A nanobody against a bacterial SCP2 sterol-binding domain-containing protein

The target was a bacterial SCP2 sterol-binding domain-containing protein: MRRSTTPMATQYHCTIADETIAVQLGKHEKPSITISMNESDYLDMINGKLNGQMAFMTGKLKIAGDMGLALKLQSLFKSRVGGTPATTVQQVIDGMAENFNKDASKGLNAIYQFDLA

The starting nanobody, numbered sequentially along its chain, was: QVQLQESGGGLVQAGDSLRLSCAASGRTSDILIVGWFRQAPGKEREFVAGIMSIDGATHYADFVKGRFTISRDNVKNTVYLQMNSLKPEDTAVYYCAAMVRRRNGLTGSNYQYWGQGTQVTVSS

The predicted pose of the binder on its target:
């Protein structure tokens, strides 16, 4: 049951190590990279309605930390374009392990923080 | 660290062309993206076009695609915005902005350096 007082921003982080992924709600203490977006823009990007480079250039997607890790994200997960669109951030989170490309993650040891408003 | 200077603005008539220039100086090797933005009176600043330094890839806002072309002169460290078929709705102050590489950057605007702007006025 959701609280009715203030809409909560969604924060979650992905820990990638040893070709595995762990996804947890909340804020990580020392992320390798933080990606910040409005929740609606994030869903548009995940669903292919918003180009990621365009989101970055317009400032809809903000990055703090290691920029090389941002480029790696595209290869780490299967595209949702052409499938059923996600309508909530939770649906994206719930599908991340299934969509994770472990071969593309070889040698990667990083924590991706997502701060969605 | 990076300084940006716009030039080329002015008063023109609808249908005319105008070329804006954004000259970069300082640590220009750190620049990842140069973007053009505009702000009309009473409106929020909006993205117009951008170009990536590494491969020259370009992106345009929907409202200007097909009329404006962004390009780069690597020798002069200058980015241009060629504006064709100008309309009165294009009247605005145009700003260039640079996004630079950061290792431990702060959150906030992705563009750390901004020019002072150049006025473009398109009369009907």
């Amino acid at each position: 049951m959701r609280r009715s007082t203030t809409p909560m921003a969604t924060q979650y982080h992905c820990t990638i190590a040893d070709e595995t992924i762990a996804v947890q709600l909340g804020k990580h203490e020392k992320p390798s990279i933080t990606i910040s977006m409005n929740e609606s823009d994030y869903l548009d990007m995940i669903n292919g309605k918003l180009n990621g480079q365009m989101a970055f250039m317009t400032g809809k997607l903000k990055i703090a930390g290691d920029m090389g890790l941002a480029l790696k994200l595209q290869s780490l997960f299967k595209s949702r374009v052409g499938g059923t669109p996600a309508t909530t951030v939770q649906q994206v989170i719930d599908g991340m392990a299934e969509n994770f490309n472990k071969d593309a993650s070889k040698g990667l040891n990083a924590i991706y923080q997502f701060d969605l408003a | 660290q990076v300084q940006l200077q716009e030039s080329g603005g002015g008063l023109v008539q609808a249908g005319d062309s105008l070329r804006l220039s954004c000259a970069a100086s300082g640590r220009t090797s750190d620049i990842l993206i140069v973007g053009w933005f505009r702000q009309a009176p009473g409106k929020e600043r909006e993205f117009v076009a951008g170009i990536m330094s590494i491969d020259g890839a370009t992106h345009y806002a929907d409202f200007v695609k097909g009329r404006f072309t962004i390009s780069r002169d690597n020798v002069k460290n200058t980015v241009y915005l060629q504006m064709n078929s100008l309309k009165p709705e294009d009247t605005a102050v145009y700003y260039c902005a640079a996004m630079v590489r950061r290792r431990n950057g702060l959150t906030g605007s992705n563009y750390q350096y901004w020019g002072q702007g150049t006025q473009v006025t398109v009369s009907s």

All structures and outcomes described here were computed, and none was measured in an experiment.

The first mutant was Gly50Tyr + Arg103His + Gly105Gln. Gly50 in CDR2 had grazed target Met57; in CDR3, Gly105 had grazed target Ala64 and Gly65, while Arg103 had no stable partner. The mutant scored far below the start, which remained the working design. No reliable pose emerged, possibly because a large side chain did not fit where a glycine had been.

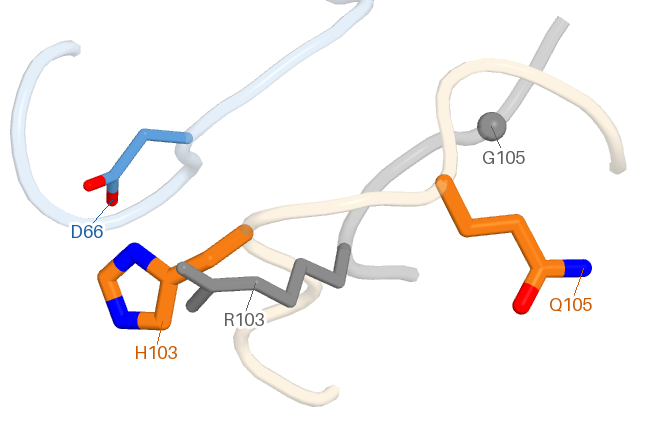
Arg103His and Gly105Gln are shown near target Asp66, with old side chains gray, new ones orange and target residues blue. Only one of the repeated predictions is pictured each time, with dashes for its possible hydrogen bonds; the description keeps to bonds found in a majority of the models.

Tyr111Arg replaced a CDR3 tyrosine that lay against target Met57 and hydrogen-bonded to its backbone. The substitution was computed to be strongly unfavorable, leaving the nanobody without a dependable placement. Arginine can donate hydrogen bonds, but its charged, flexible side chain probably made a poor substitute for a ring beside methionine.

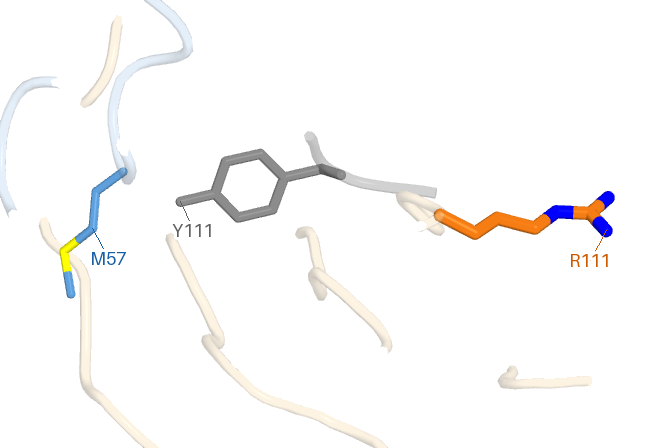
Tyr111Arg is overlaid on the earlier pose beside target Met57.

Gly50Ser + Arg103His + Leu106Met revisited two positions and added CDR3 Leu106, which had brushed target Ala64. Predicted affinity was much lower, and the pose was uncertain. Even serine may have crowded position 50, although this mutant also shared Arg103His with the first.

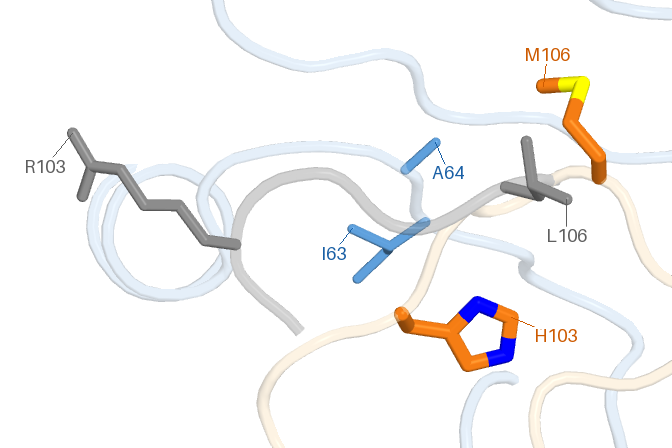
Arg103His and Leu106Met are overlaid on the earlier pose near target Ile63 and Ala64.

Ile33Met + Asn110Ser + Tyr111Trp changed the tyrosine along with two other contact residues. Ile33 in CDR1 had rested on target Phe56 and Met57. Asn110 in CDR3 had touched target Phe56 and Lys62 and hydrogen-bonded to the target backbone at Phe56 and Leu61. The mutant scored far below the working design and gave no trustworthy complex. Serine may have been too short for those bonds, or tryptophan too bulky.

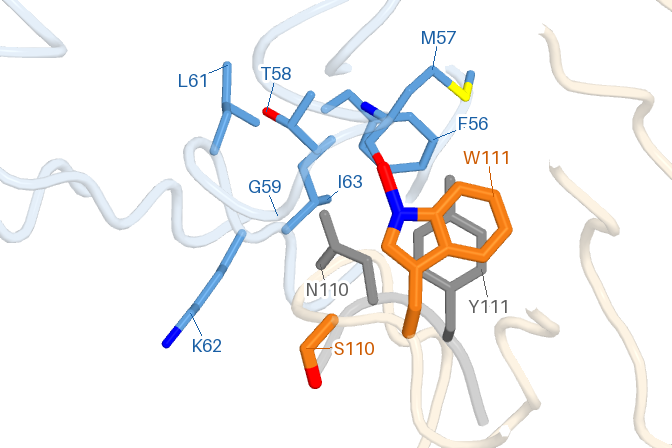
Asn110Ser and Tyr111Trp appear with target Phe56, Met57, Leu61 and Lys62.

Tyr111Ile put a branched aliphatic residue in place of the ring on target Met57. It was predicted to be highly deleterious, and no convincing pose formed. Hydrophobicity alone seemed insufficient, since isoleucine lacks both the reach and the hydroxyl of tyrosine.

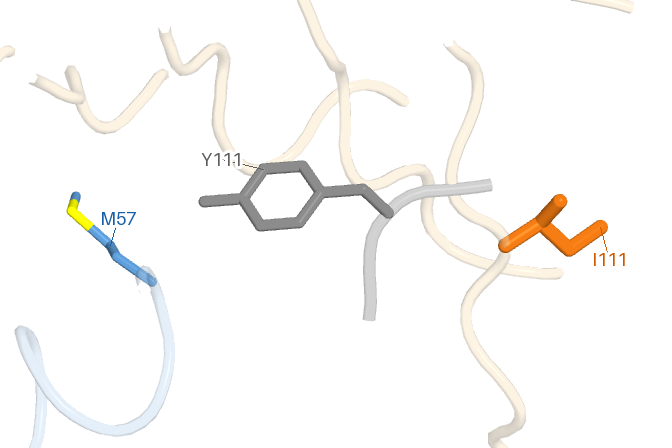
Tyr111Ile is superimposed on the earlier pose at target Met57.

Leu32Arg + Ile51Arg + Gly105Asn altered a marginal contact in each CDR: Leu32 with target Met67, Ile51 with target Met57, and Gly105 with target Ala64 and Gly65. The combination was predicted to be neutral and was not kept. Arg32 found no lasting partner, Arg51 still grazed target Met57, and Asn105 brushed target Ile63 and Ala64. These positions were probably peripheral enough to accept polar groups.

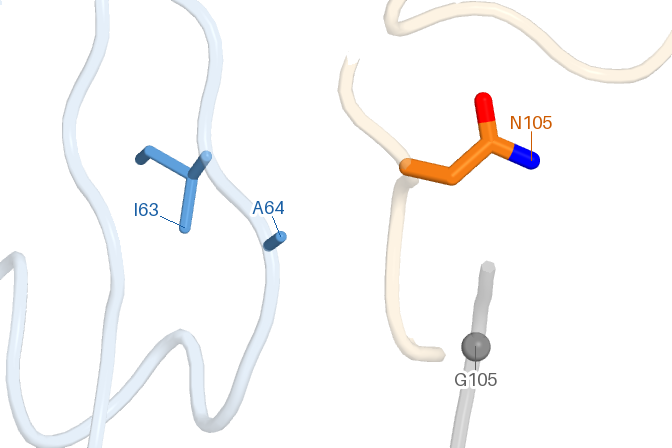
Gly105Asn appears near target Ile63 and Ala64, with the old binder overlaid on the new pose.

Ile51Tyr + Tyr111Asn changed two neighbors of target Met57, the first in slight contact and the second hydrogen-bonded to it. Predicted affinity was far lower, with no settled pose. Given the single substitutions at position 111, loss of that tyrosine was the likelier cause.

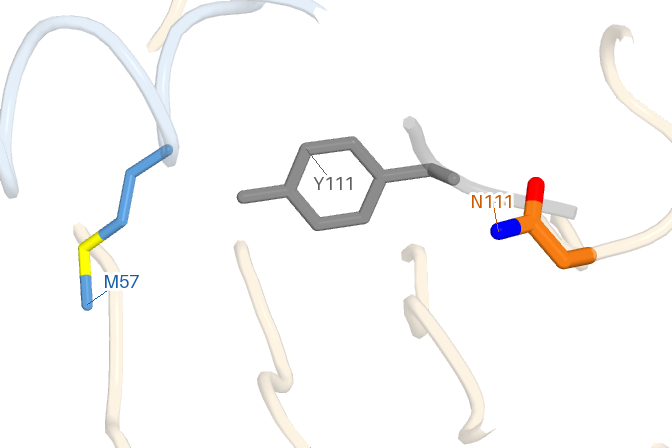
Tyr111Asn is overlaid on the earlier pose next to target Met57.

His59Met removed a CDR2 histidine that hydrogen-bonded to target Gln53 and lay against both that residue and target Met57. The change was computed to be very unfavorable, and the binder could not be placed reliably. Methionine offers nonpolar surface but little hydrogen bonding, suggesting that the polar ring mattered.

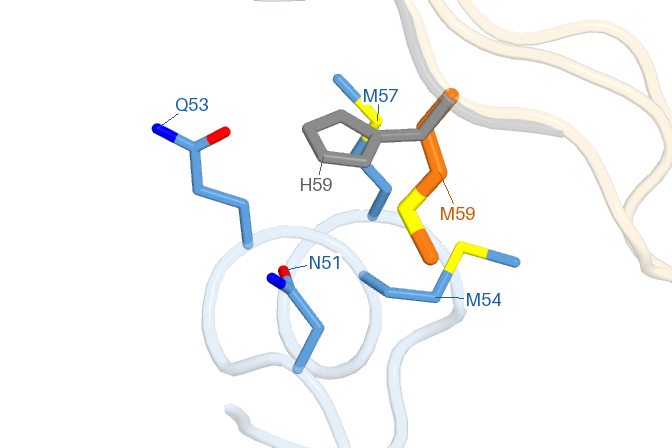
His59Met is superimposed on the earlier pose among target Asn51, Gln53, Met54 and Met57.

Gly50Leu + Gly108Asp + Asn110Arg replaced glycines that skimmed target Met57 and Lys62, respectively, and the asparagine bonded to the target backbone. It scored far below the working design, without a credible pose. Crowding at either glycine site or arginine's positive charge near target Lys62 could have been responsible.

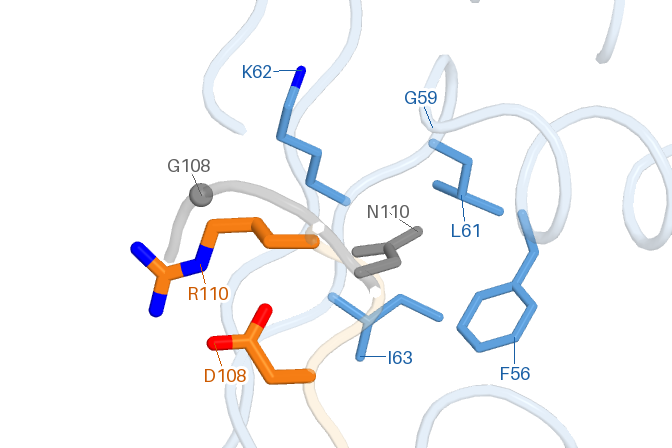
Asn110Arg and Gly108Asp are shown with target Phe56, Leu61, Lys62 and Ile63.

Ile33Leu + Arg101Tyr reshaped the side chain on target Phe56 and Met57 and replaced a CDR3 arginine with no consistent contact. The mutant scored above the working design and succeeded it. Leu33 kept both contacts, while Tyr101 reached target Met67. The added pairing of an aromatic ring with methionine plausibly helped, though neither substitution was tested alone.

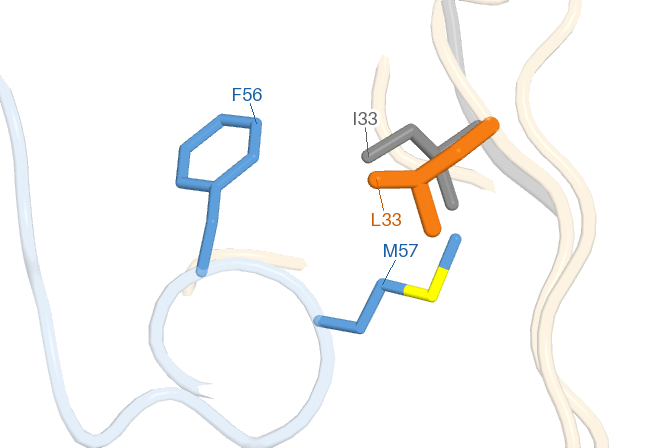
Ile33Leu is shown against target Phe56 and Met57.

Ser109Gly removed a CDR3 side chain that had no regular contact with the target. It was predicted to be beneficial and was carried forward. The pose shifted, and Gly109 formed a main-chain hydrogen bond with the backbone of target Phe56. Binder Ile54 now met target Leu71, binder Asp55 hydrogen-bonded to target Gln53, and binder Thr107 lay against target Phe56. In exchange, Asn110 lost both bonds to the target backbone, and Tyr111 lost its packing against target Met57. Glycine's conformational freedom probably let the loop settle differently.

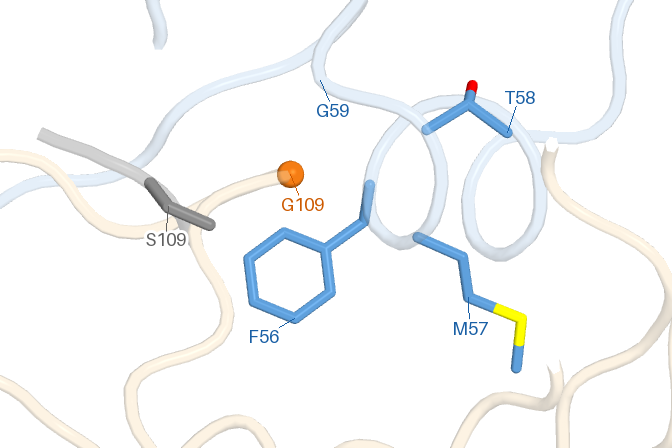
Ser109Gly appears beside target Phe56 through Gly59, with the old binder overlaid on the new pose.

His59Asp + Thr107Trp + Gly108Glu came next. His59 had bonded to target Gln53 and touched target Met54 and Met57. Thr107 had contacted target Phe56 and Met67 and paired backbones with target Ile63, while Gly108 made a backbone hydrogen bond to target Lys62. Predicted affinity was much lower. In a shifted pose, Asp59 and Glu108 lacked their predecessors' bonds, and Trp107 paired with target Gly65 instead. CDR2 also lost further contacts with target Gln53 and Leu71. The larger CDR3 residues may have pushed the loop out of register.

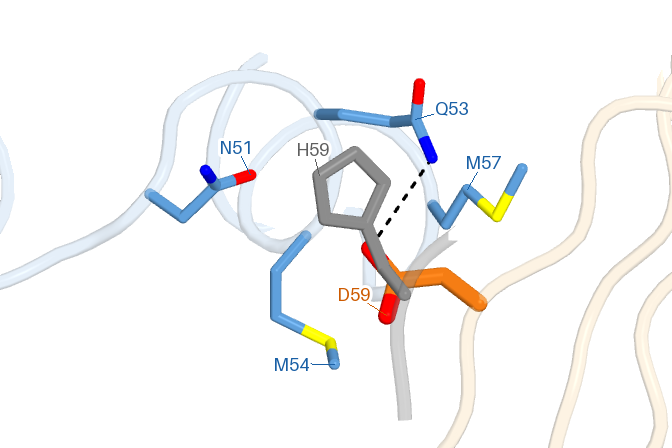
His59Asp is shown among target Asn51, Gln53, Met54 and Met57.

Leu33Tyr + Thr107Met + Gly108Gln enlarged two residues resting on target Phe56 and the glycine bonded to target Lys62. The set was computed to be strongly unfavorable. No dependable pose remained, perhaps because this closely fitted region had no room for the extra volume.

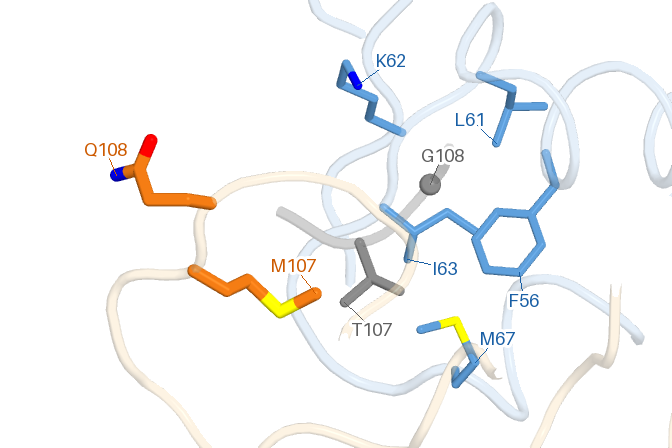
Thr107Met and Gly108Gln are overlaid on the earlier pose near target Phe56, Lys62, Ile63 and Met67.

Leu32Gln + Gly50Tyr + Thr107Leu altered Leu32, by now against target Phe56, the glycine beside target Met57, and the threonine on target Phe56 and Met67. This mutant scored far below the working design and could not be positioned with confidence. Every mutant that replaced Gly50 had fared similarly, which suggested limited space there without isolating the effect.

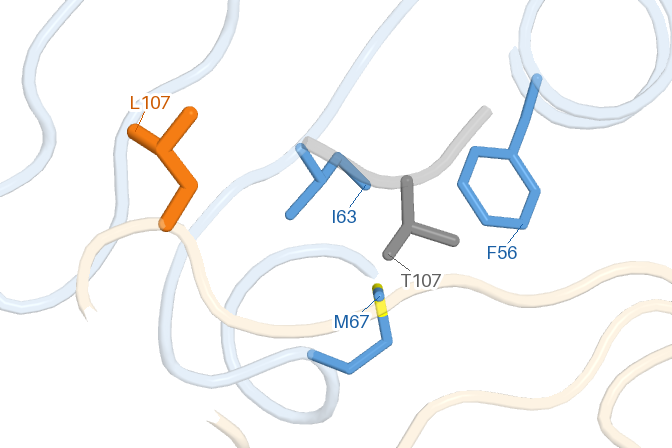
Thr107Leu is superimposed on the earlier pose with target Phe56, Ile63 and Met67.

Leu106Ile + Thr107Val + Gly108Ala modified the CDR3 stretch that ran along target Lys62, Ile63 and Ala64. Predicted affinity was lower. Ile106 moved onto target Gly65; Val107 retained target Met67 but paired backbones with target Gly65 instead of Ile63; and Ala108 lost the bond to target Lys62. CDR2 contacts with target Gln53 and Leu71 also dropped away. The slippage resembled that of the mutant containing Gly108Glu, hinting that the register depended on glycine.

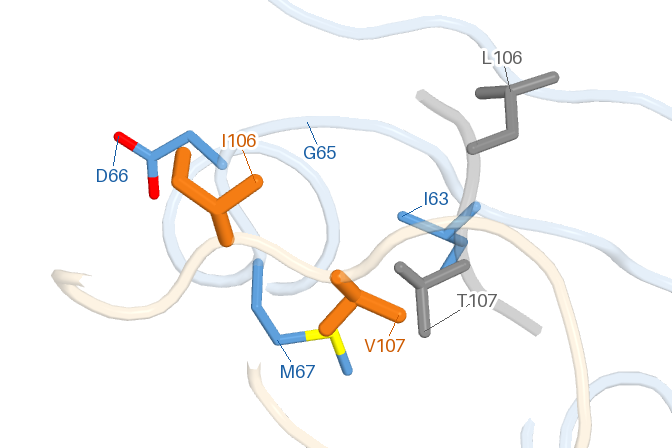
Thr107Val and Leu106Ile appear near target Ile63, Gly65 and Met67, with the old binder overlaid on the new pose.

Gly105Ala + Thr107Ile + Gln112Asp changed, within CDR3, a glycine grazing target Ile63 and Ala64, the threonine on target Phe56 and Met67, and a glutamine without a stable partner. The mutant was computed to be favorable and became the working design. Ile107 preserved threonine's contacts, including the backbone bond with target Ile63, and binder Met52 gained contact with target Phe56. Ala105 stayed marginal and Asp112 unengaged. Isoleucine probably suited the nonpolar patch while retaining threonine's branching, but its contribution was not separated from the others.

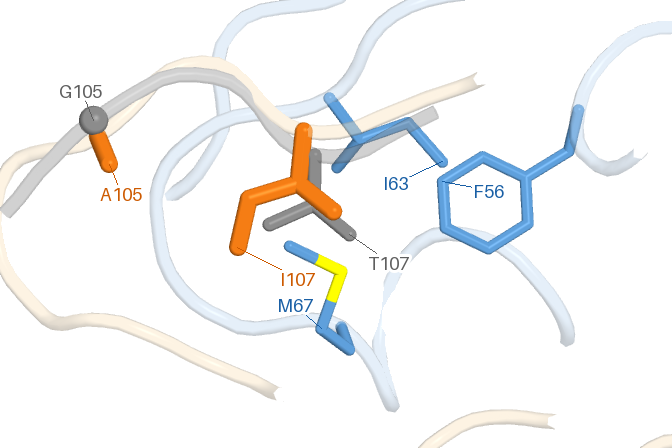
Thr107Ile and Gly105Ala are shown with target Phe56, Ile63 and Met67.

Ser53Ala removed the hydroxyl from a CDR2 residue that made no persistent target contact. It was predicted to be neutral and was not retained. Alanine likewise found no partner, which probably explained the indifference.

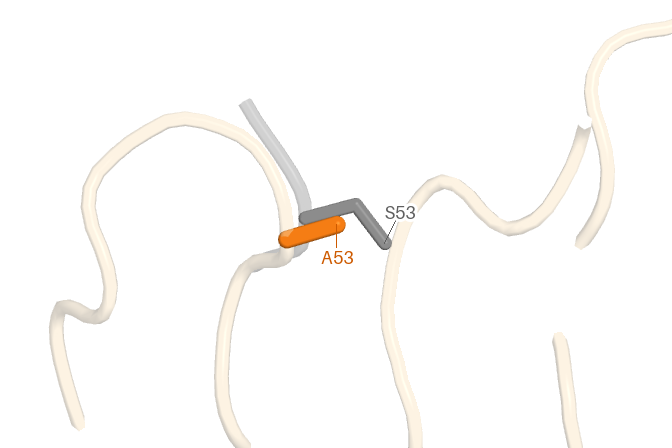
Ser53Ala is shown with no target residue near enough to draw.

The best design overall carried Ile33Leu + Arg101Tyr + Gly105Ala + Thr107Ile + Ser109Gly + Gln112Asp. It scored far above the start and had a confidently predicted interface. Its sequence was: QVQLQESGGGLVQAGDSLRLSCAASGRTSDILLVGWFRQAPGKEREFVAGIMSIDGATHYADFVKGRFTISRDNVKNTVYLQMNSLKPEDTAVYYCAAMVYRRNALIGGNYDYWGQGTQVTVSS

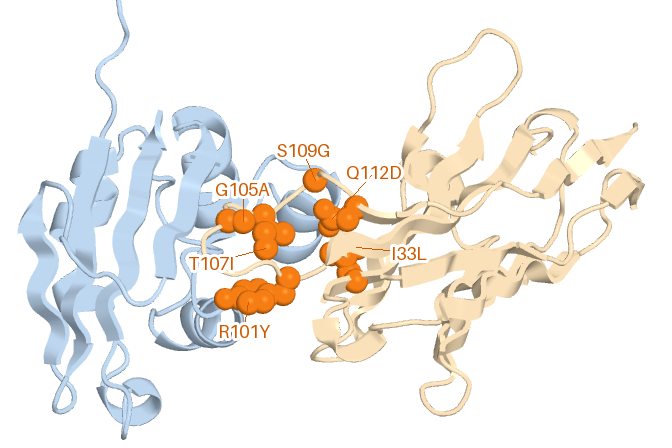
The final complex is shown with the target pale blue, the binder pale orange and the side chains that differ from the start as orange spheres.

The predictions favored nonpolar side chains fitted closely around target Phe56 and Met57, supplied by binder Leu33, framework Phe47, Met52 and Met99. Binder Tyr101 and Ile107 extended this cover to target Met67, and binder Ile54 to target Leu71. The preferred polar anchors were His59 and Asp55, both bonded to target Gln53, and Tyr111, which in the final model lay against target Met57 and bonded to its backbone.

In CDR3, the predictions favored Leu106 along the target strand, a beta-branched hydrophobic residue at 107 pairing backbones with target Ile63, and glycines at 108 and 109 for close backbone approach. They disfavored replacing binder Tyr111 or His59 and, on the weaker evidence of combined substitutions, adding side chains at binder Gly50 or Gly108.